Reading a nanobody interface through its mutants

The target is the bacterial UPF0235 protein KKG35_11820: MPYLSAGGDNAVLLEIYVQPKSSKNRVCGIHNRMLKIAITAPPVDGKANSQITAFLAKLFRVPKSAVTLVSGLQGRTKKVSVSGINLEQARAVLSTIL

The starting binder is a 117-residue nanobody: QVQLAESGGGLVQPGGSLRLSCSASGGDFRIYAVGWYRQAPGKQRELVASIVSVGRTYTNYADSVKGRFTISRDNVEKRVYLEMNNLKPEDTAVYYCNALYQNDDYWGQGTQVTVSS

Backbone model:
Amino acid sequence: MPYLSAGGDNAVLLEIYVQPKSSKNRVCGIHNRMLKIAITAPPVDGKANSQITAFLAKLFRVPKSAVTLVSGLQGRTKKVSVSGINLEQARAVLSTIL
Amino acid sequence: QVQLAESGGGLVQPGGSLRLSCSASGGDFRIYAVGWYRQAPGKQRELVASIVSVGRTYTNYADSVKGRFTISRDNVEKRVYLEMNNLKPEDTAVYYCNALYQNDDYWGQGTQVTVSS
């Protein structure tokens, strides 16, 4: 999983590719070694970023405050930190989807 | 399709205990990522506890419930439980079971927990 790495003792880093204006929020697979995420929000006014953090928090079953955009605030390629989980937990969740 | 049903809610005095149950049908229960969420009137839905079982079992708790609530699962009966001890008025909410399965979220209809003297 090239898009997933350790982000500290109890956190992971995700590299994601965002497809905005989709029909629903979902994991779409792998795009260019990144986790491809579809979201319904348009790519304006930070709405996409807010939906991404909420979606990932629900996906990994962590509080919304545990998900932070590290980089890519204005682009489709983003790096995201998820605290409260480790690599093994994150892989377990993603393996049920991918 | 995956279907979830919550039970075990009710009215209890502060300091009391309740056990919530979430029954699941459809799909492969062993790979469900399950969370208990709650929503008080006028508040946003918040995560209370979660359990993920792939190889090992991993649990997470909201800080407000750590040490008082325990999440567990029974793969034979296809149930997830939330043991709630030392209940406080602040725990009053509708409690929802949520499962992530095959890239989709599934929600139950909710069970009311009311903590009041």

The site spans the target's helical stretches around Lys58 and from Glu88 to Ile97, a strand carrying Arg26 and Val27, and loop residues including Lys24 and Arg61. Nanobody numbering is sequential, with no antibody scheme. Every structure and binding effect here is computed, not measured. Each mutant alters the incumbent, the best nanobody so far, and is compared with it.

Q: What does p.Gln102Asn/p.Asn103Asp do in CDR3?

A: It is predicted to be severely damaging, and no reliable complex emerges. The binder's Gln102 only grazes target Thr96, but Asn103 lies against target Val27 and Ile97 and hydrogen-bonds to the Val27 backbone. Aspartate's side chain cannot donate a hydrogen bond, which may matter in this setting, though the two mutations cannot be separated.

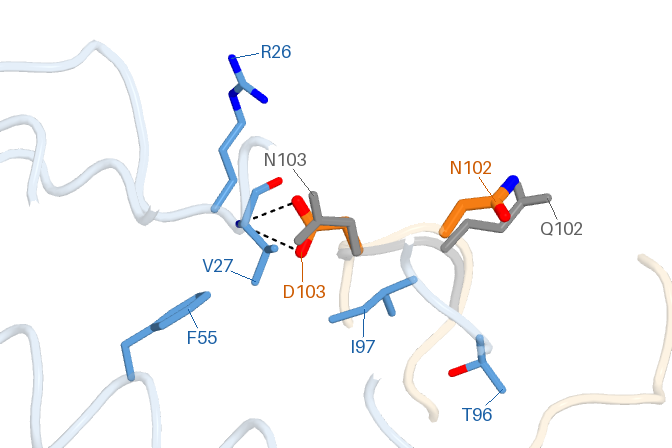
Close-up of p.Gln102Asn/p.Asn103Asp, with old side chains gray, new ones orange, and target residues including Arg26, Val27 and Ile97 blue. These views use one predicted model apiece and draw its polar contacts as dashes; some don't hold up in repeat predictions, and the text doesn't count them.

Q: How does p.Gly35Glu/p.Val54Phe fare?

A: It is predicted to bind far worse, with no dependable pose. Gly35 in CDR1 just reaches target Arg61, and Val54 in CDR2 rests on target Ala92. Glutamate could in principle pair with arginine, but both replacements add bulk and may crowd the interface.

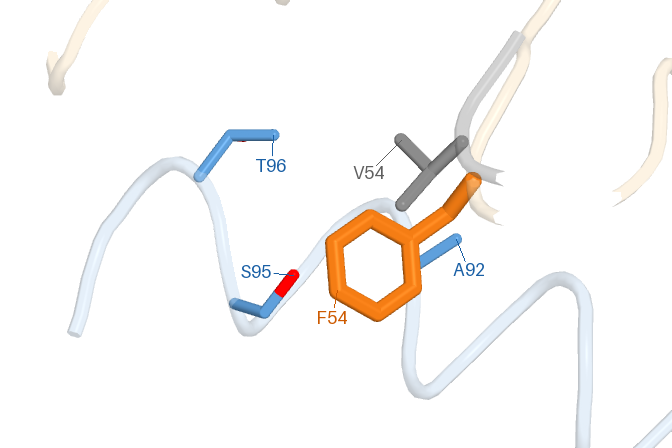
p.Val54Phe overlaid on the earlier pose, with target Ala92, Ser95 and Thr96.

Q: And p.Ile31Gln/p.Ser50Glu?

A: This mutant is expected to be a much weaker binder and cannot be placed confidently. Ile31 in CDR1 brushes target Thr96, while Ser50 in CDR2 touches target Arg61 and hydrogen-bonds to its backbone. A longer, charged glutamate probably cannot replace that small hydroxyl.

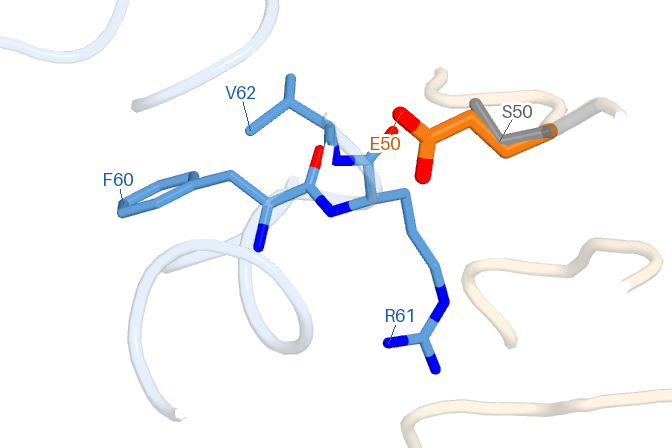
p.Ser50Glu overlaid on the earlier pose, with target Phe60, Arg61 and Val62.

Q: What follows from p.Gly35Ser/p.Asn98Phe?

A: Binding is predicted to be badly impaired, leaving the pose uncertain. Asn98 in CDR3 hydrogen-bonds to target Arg61, which a phenyl ring cannot do. Even serine may also be too large where the binder's Gly35 approaches that arginine.

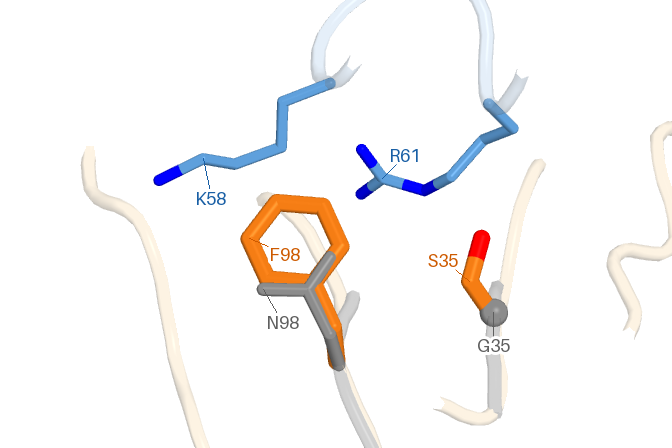
p.Gly35Ser/p.Asn98Phe overlaid on the earlier pose, with target Lys58 and Arg61.

Q: What about p.Tyr58Phe/p.Ala99Asp?

A: The pair is expected to reduce affinity sharply, and no convincing complex forms. Tyr58 in CDR2 lies on target Glu88 and Gln89 and hydrogen-bonds to Glu88. Phenylalanine keeps the ring but lacks the hydroxyl. Meanwhile, CDR3 gains a charge at Ala99, which hardly meets target Arg61. Either could be responsible.

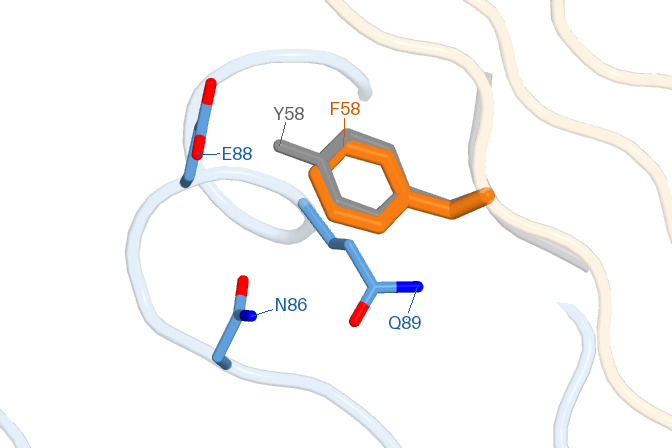
p.Tyr58Phe overlaid on the earlier pose, with target Asn86, Glu88 and Gln89.

Q: How does p.Thr57Val/p.Leu100Arg/p.Asn103Leu compare?

A: It is predicted to bind much worse, without a trustworthy pose. Thr57 in CDR2 has no lasting contact. In CDR3, arginine replaces a leucine resting on target Ile97, plausibly bringing positive charge too near target Lys58 and Arg61. Leucine at 103 also lacks the amide to bond with the target's Val27 backbone.

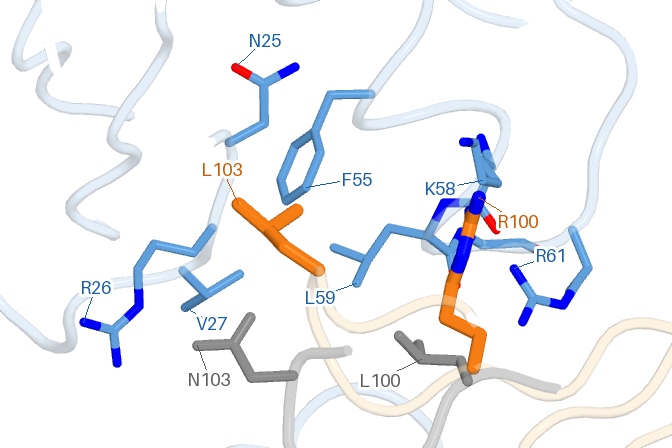
p.Leu100Arg/p.Asn103Leu overlaid on the earlier pose, with target residues including Val27, Lys58 and Arg61.

Q: What happens with p.Ala99Asp/p.Leu100Gln?

A: The prediction is heavily damaging, and the docking is unresolved. A polar glutamine may be a poor substitute for the binder's Leu100 against hydrophobic target Ile97. However, Asp99 now appears in two poor mutants, so it is equally suspect.

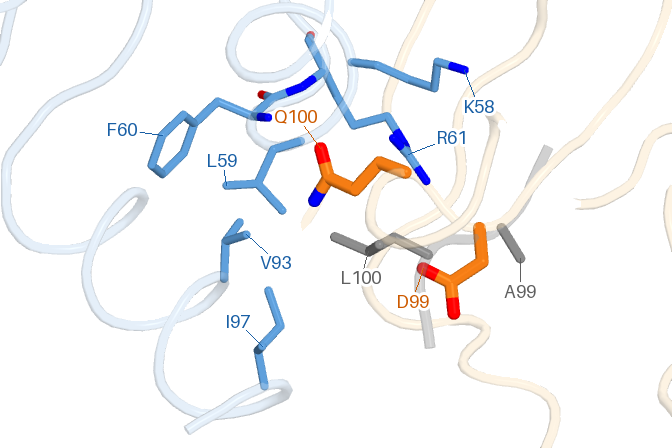
p.Ala99Asp/p.Leu100Gln overlaid on the earlier pose, with target residues including Leu59, Arg61 and Ile97.

Q: What does p.Asp28Ser/p.Arg56Lys/p.Tyr101Trp do?

A: It is predicted to improve binding and becomes the incumbent. In CDR2, Arg56 only skims target Glu88, whereas Lys56 settles against it in a salt bridge. Position 28 in CDR1 and position 101 in CDR3 make no steady contact before or after. Elsewhere, the binder's Tyr32 comes to rest on target Thr96, and its Asp105 loses a salt bridge to target Arg61. The new charge pair is a plausible cause, but it is not tested alone.

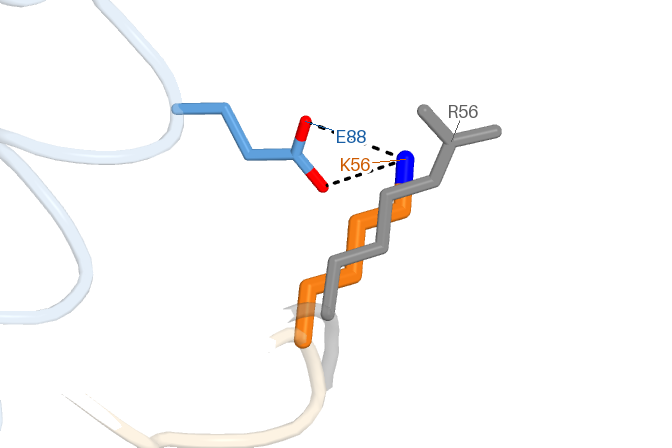
p.Arg56Lys with target Glu88.

Q: Where does p.Val54Ser/p.Asn98His lead?

A: A far weaker binder is expected, with no settled pose. Serine offers less nonpolar surface to target Ala92 than valine does. Histidine can hydrogen-bond, but its ring may not reproduce the geometry of the binder's Asn98 against target Arg61.

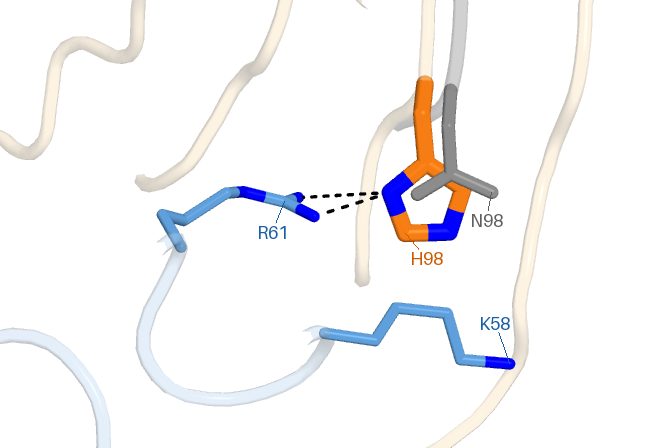
p.Asn98His with target Lys58 and Arg61.

Q: How about p.Tyr32Ala/p.Asp105Thr?

A: This mutant is predicted to bind worse. In CDR1, Ala32 barely reaches target Thr96, where the tyrosine made firm contact. In CDR3, Thr105 still touches target Lys58, but the salt bridge is gone. Both losses could contribute.

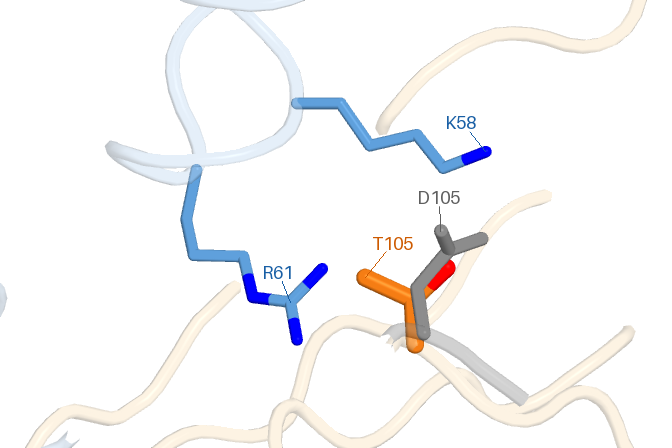
p.Asp105Thr with target Lys58 and Arg61.

Q: What is the effect of p.Val54Leu/p.Tyr58Glu?

A: It is expected to reduce affinity greatly, and the model finds no reliable placement. Glutamate removes the binder's ring from target Glu88 and Gln89 and probably repels Glu88. Leucine stays hydrophobic but may fit target Ala92 less well than valine.

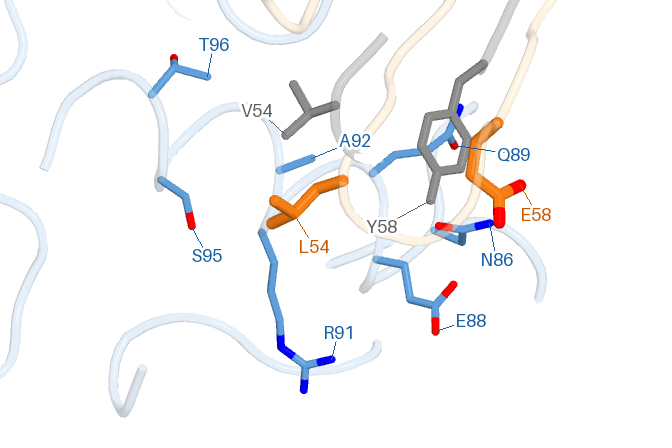
p.Val54Leu/p.Tyr58Glu with target residues including Glu88, Gln89 and Ala92.

Q: And p.Gly35Glu/p.Asp104Lys?

A: These mutations are predicted to impair binding severely, leaving no credible pose. Asp104 in CDR3 forms a salt bridge with target Lys24, so lysine would set like charges together. The binder's position 35 again gains a side chain near target Arg61, where room may be scarce.

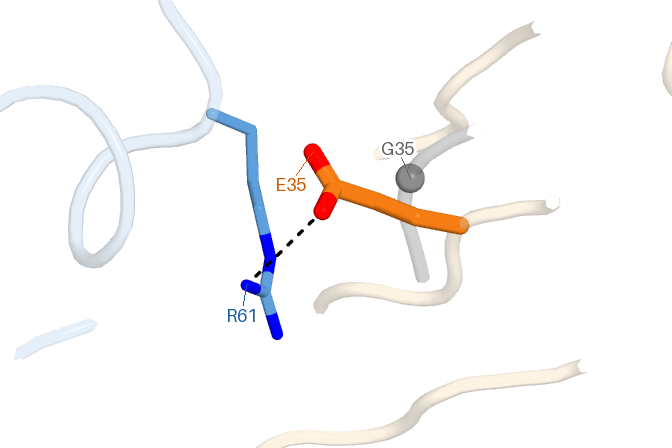
p.Gly35Glu with target Arg61.

Q: What comes of p.Ala33Asn/p.Gln102Asn?

A: It is predicted to bind far better and takes over as the incumbent. Ala33 in CDR1 holds target Arg61 only through a backbone hydrogen bond. Asn33 keeps that bond, adds another, nestles against the arginine and bonds to the target's Leu59 backbone. Position 102 has no steady contact either way, so Asn33 is the likelier cause.

The surroundings also shift. The binder's framework Tyr37 gains a hydrogen bond to target Arg61, its Asn98 adds a backbone bond there, and its Tyr58 reaches target Ala92. Its Tyr32 leaves target Thr96, while its Ser50 and Asn60 lose their bonds to the target backbone.

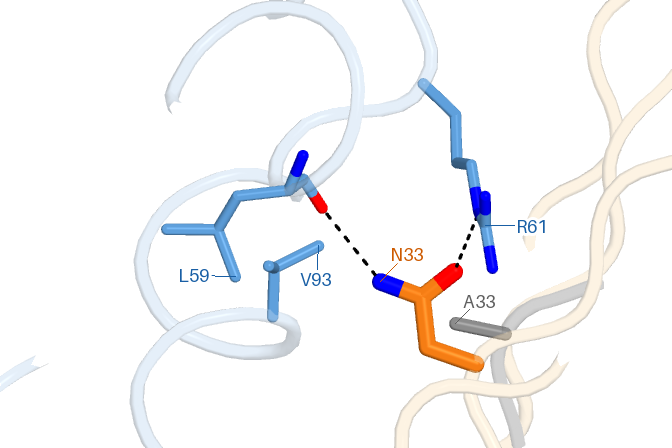
p.Ala33Asn with target Leu59, Arg61 and Val93.

Q: How does p.Asn33Gln/p.Leu100Met/p.Asp105Lys fare?

A: It is predicted to be highly damaging, with the pose in doubt. Glutamine's extra carbon may misplace the amide at target Arg61. Methionine alters a leucine now lying on target Leu59 and Arg61, and lysine would face target Lys58 where aspartate made a salt bridge. The blame cannot be divided.

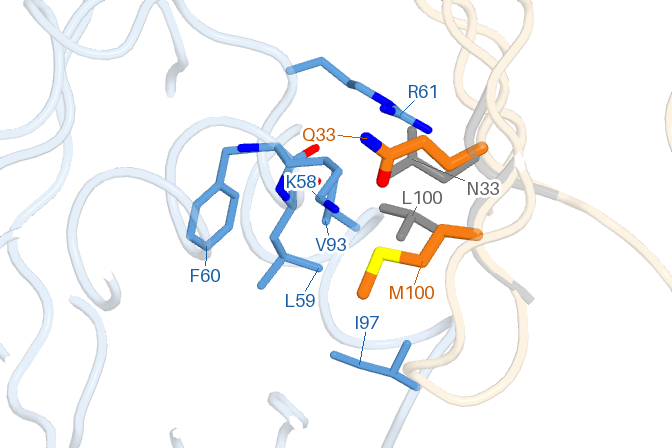
p.Asn33Gln/p.Leu100Met overlaid on the earlier pose, with target residues including Lys58, Leu59 and Arg61.

Q: What does p.Ile31Asn/p.Asn103Asp do?

A: It is expected to enhance affinity, making it the incumbent. The binder's position 31 still only brushes target Thr96. Asp103 gives up target Val27, stays against Arg26 and forms a salt bridge with Lys24, suiting this basic patch. The binder's Asn102 now bonds to that Val27 backbone, and its Trp101 to the target's Thr96 backbone. Its Val54 and Leu100 reach target Ser95 and Lys58, respectively. Its Asn33, Leu47 and Ser50 each lose some contact around target residues 59 to 62.

The binder now carries both Asn102 and Asp103, the pair predicted to be so damaging in the first mutant. Their effect apparently depends on the rest of the sequence.

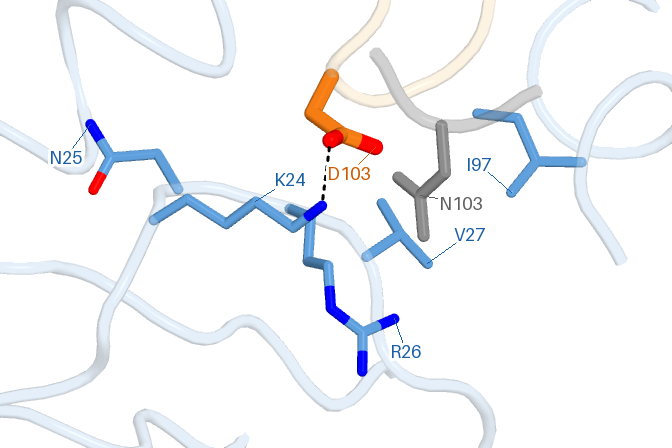
p.Asn103Asp with target residues including Lys24, Arg26 and Val27.

Q: What about p.Gly35Arg/p.Val54Gln?

A: A much weaker binder is expected, and its position cannot be established. Arginine brings bulk and like charge toward target Arg61, while glutamine replaces a compact valine on target Ala92 and Ser95. Either may spoil the fit.

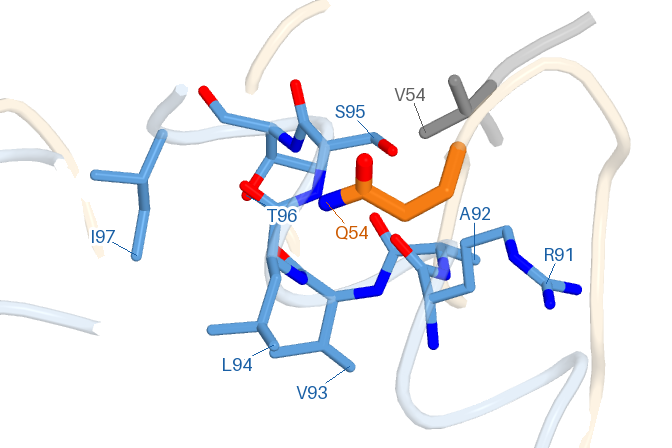
p.Val54Gln overlaid on the earlier pose, with target residues including Ala92, Ser95 and Thr96.

The best design carries p.Asp28Ser/p.Ile31Asn/p.Ala33Asn/p.Arg56Lys/p.Tyr101Trp/p.Gln102Asn/p.Asn103Asp. Its interface is confidently modelled, and it is predicted to bind far better than the start.

Its sequence is: QVQLAESGGGLVQPGGSLRLSCSASGGSFRNYNVGWYRQAPGKQRELVASIVSVGKTYTNYADSVKGRFTISRDNVEKRVYLEMNNLKPEDTAVYYCNALWNDDDYWGQGTQVTVSS

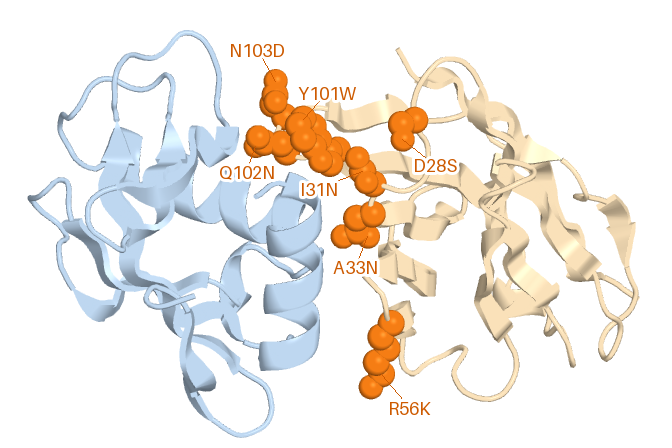
The whole final complex, with the target pale blue, the binder pale orange, and side chains that differ from the start as orange spheres.

So what does this target want? The predictions favor surrounding its Arg61 with neutral hydrogen-bonding groups from the binder's Asn33, Tyr37 and Asn98, with Leu47 and Leu100 packed alongside. They favor acids at binder positions 103 and 105 opposite target Lys24 and Lys58, and an amide at 102 by the target's Val27 backbone. Along the target's last helix, they favor compact Val52 and Val54 against Ala92, the Tyr58 ring against Glu88 and Gln89, and Trp101 against Thr96 and Ile97. The binder's Lys56 is retained, although its salt bridge is absent from the final interface.

The predictions disfavor adding a side chain at binder position 35, replacing Val54, Tyr58, Asn98 or Leu100, placing an acid at 50 or 99, and turning the acids of CDR3 into lysines. Every mutant combines mutations, so these preferences are inferences, and each may shift with its neighbours.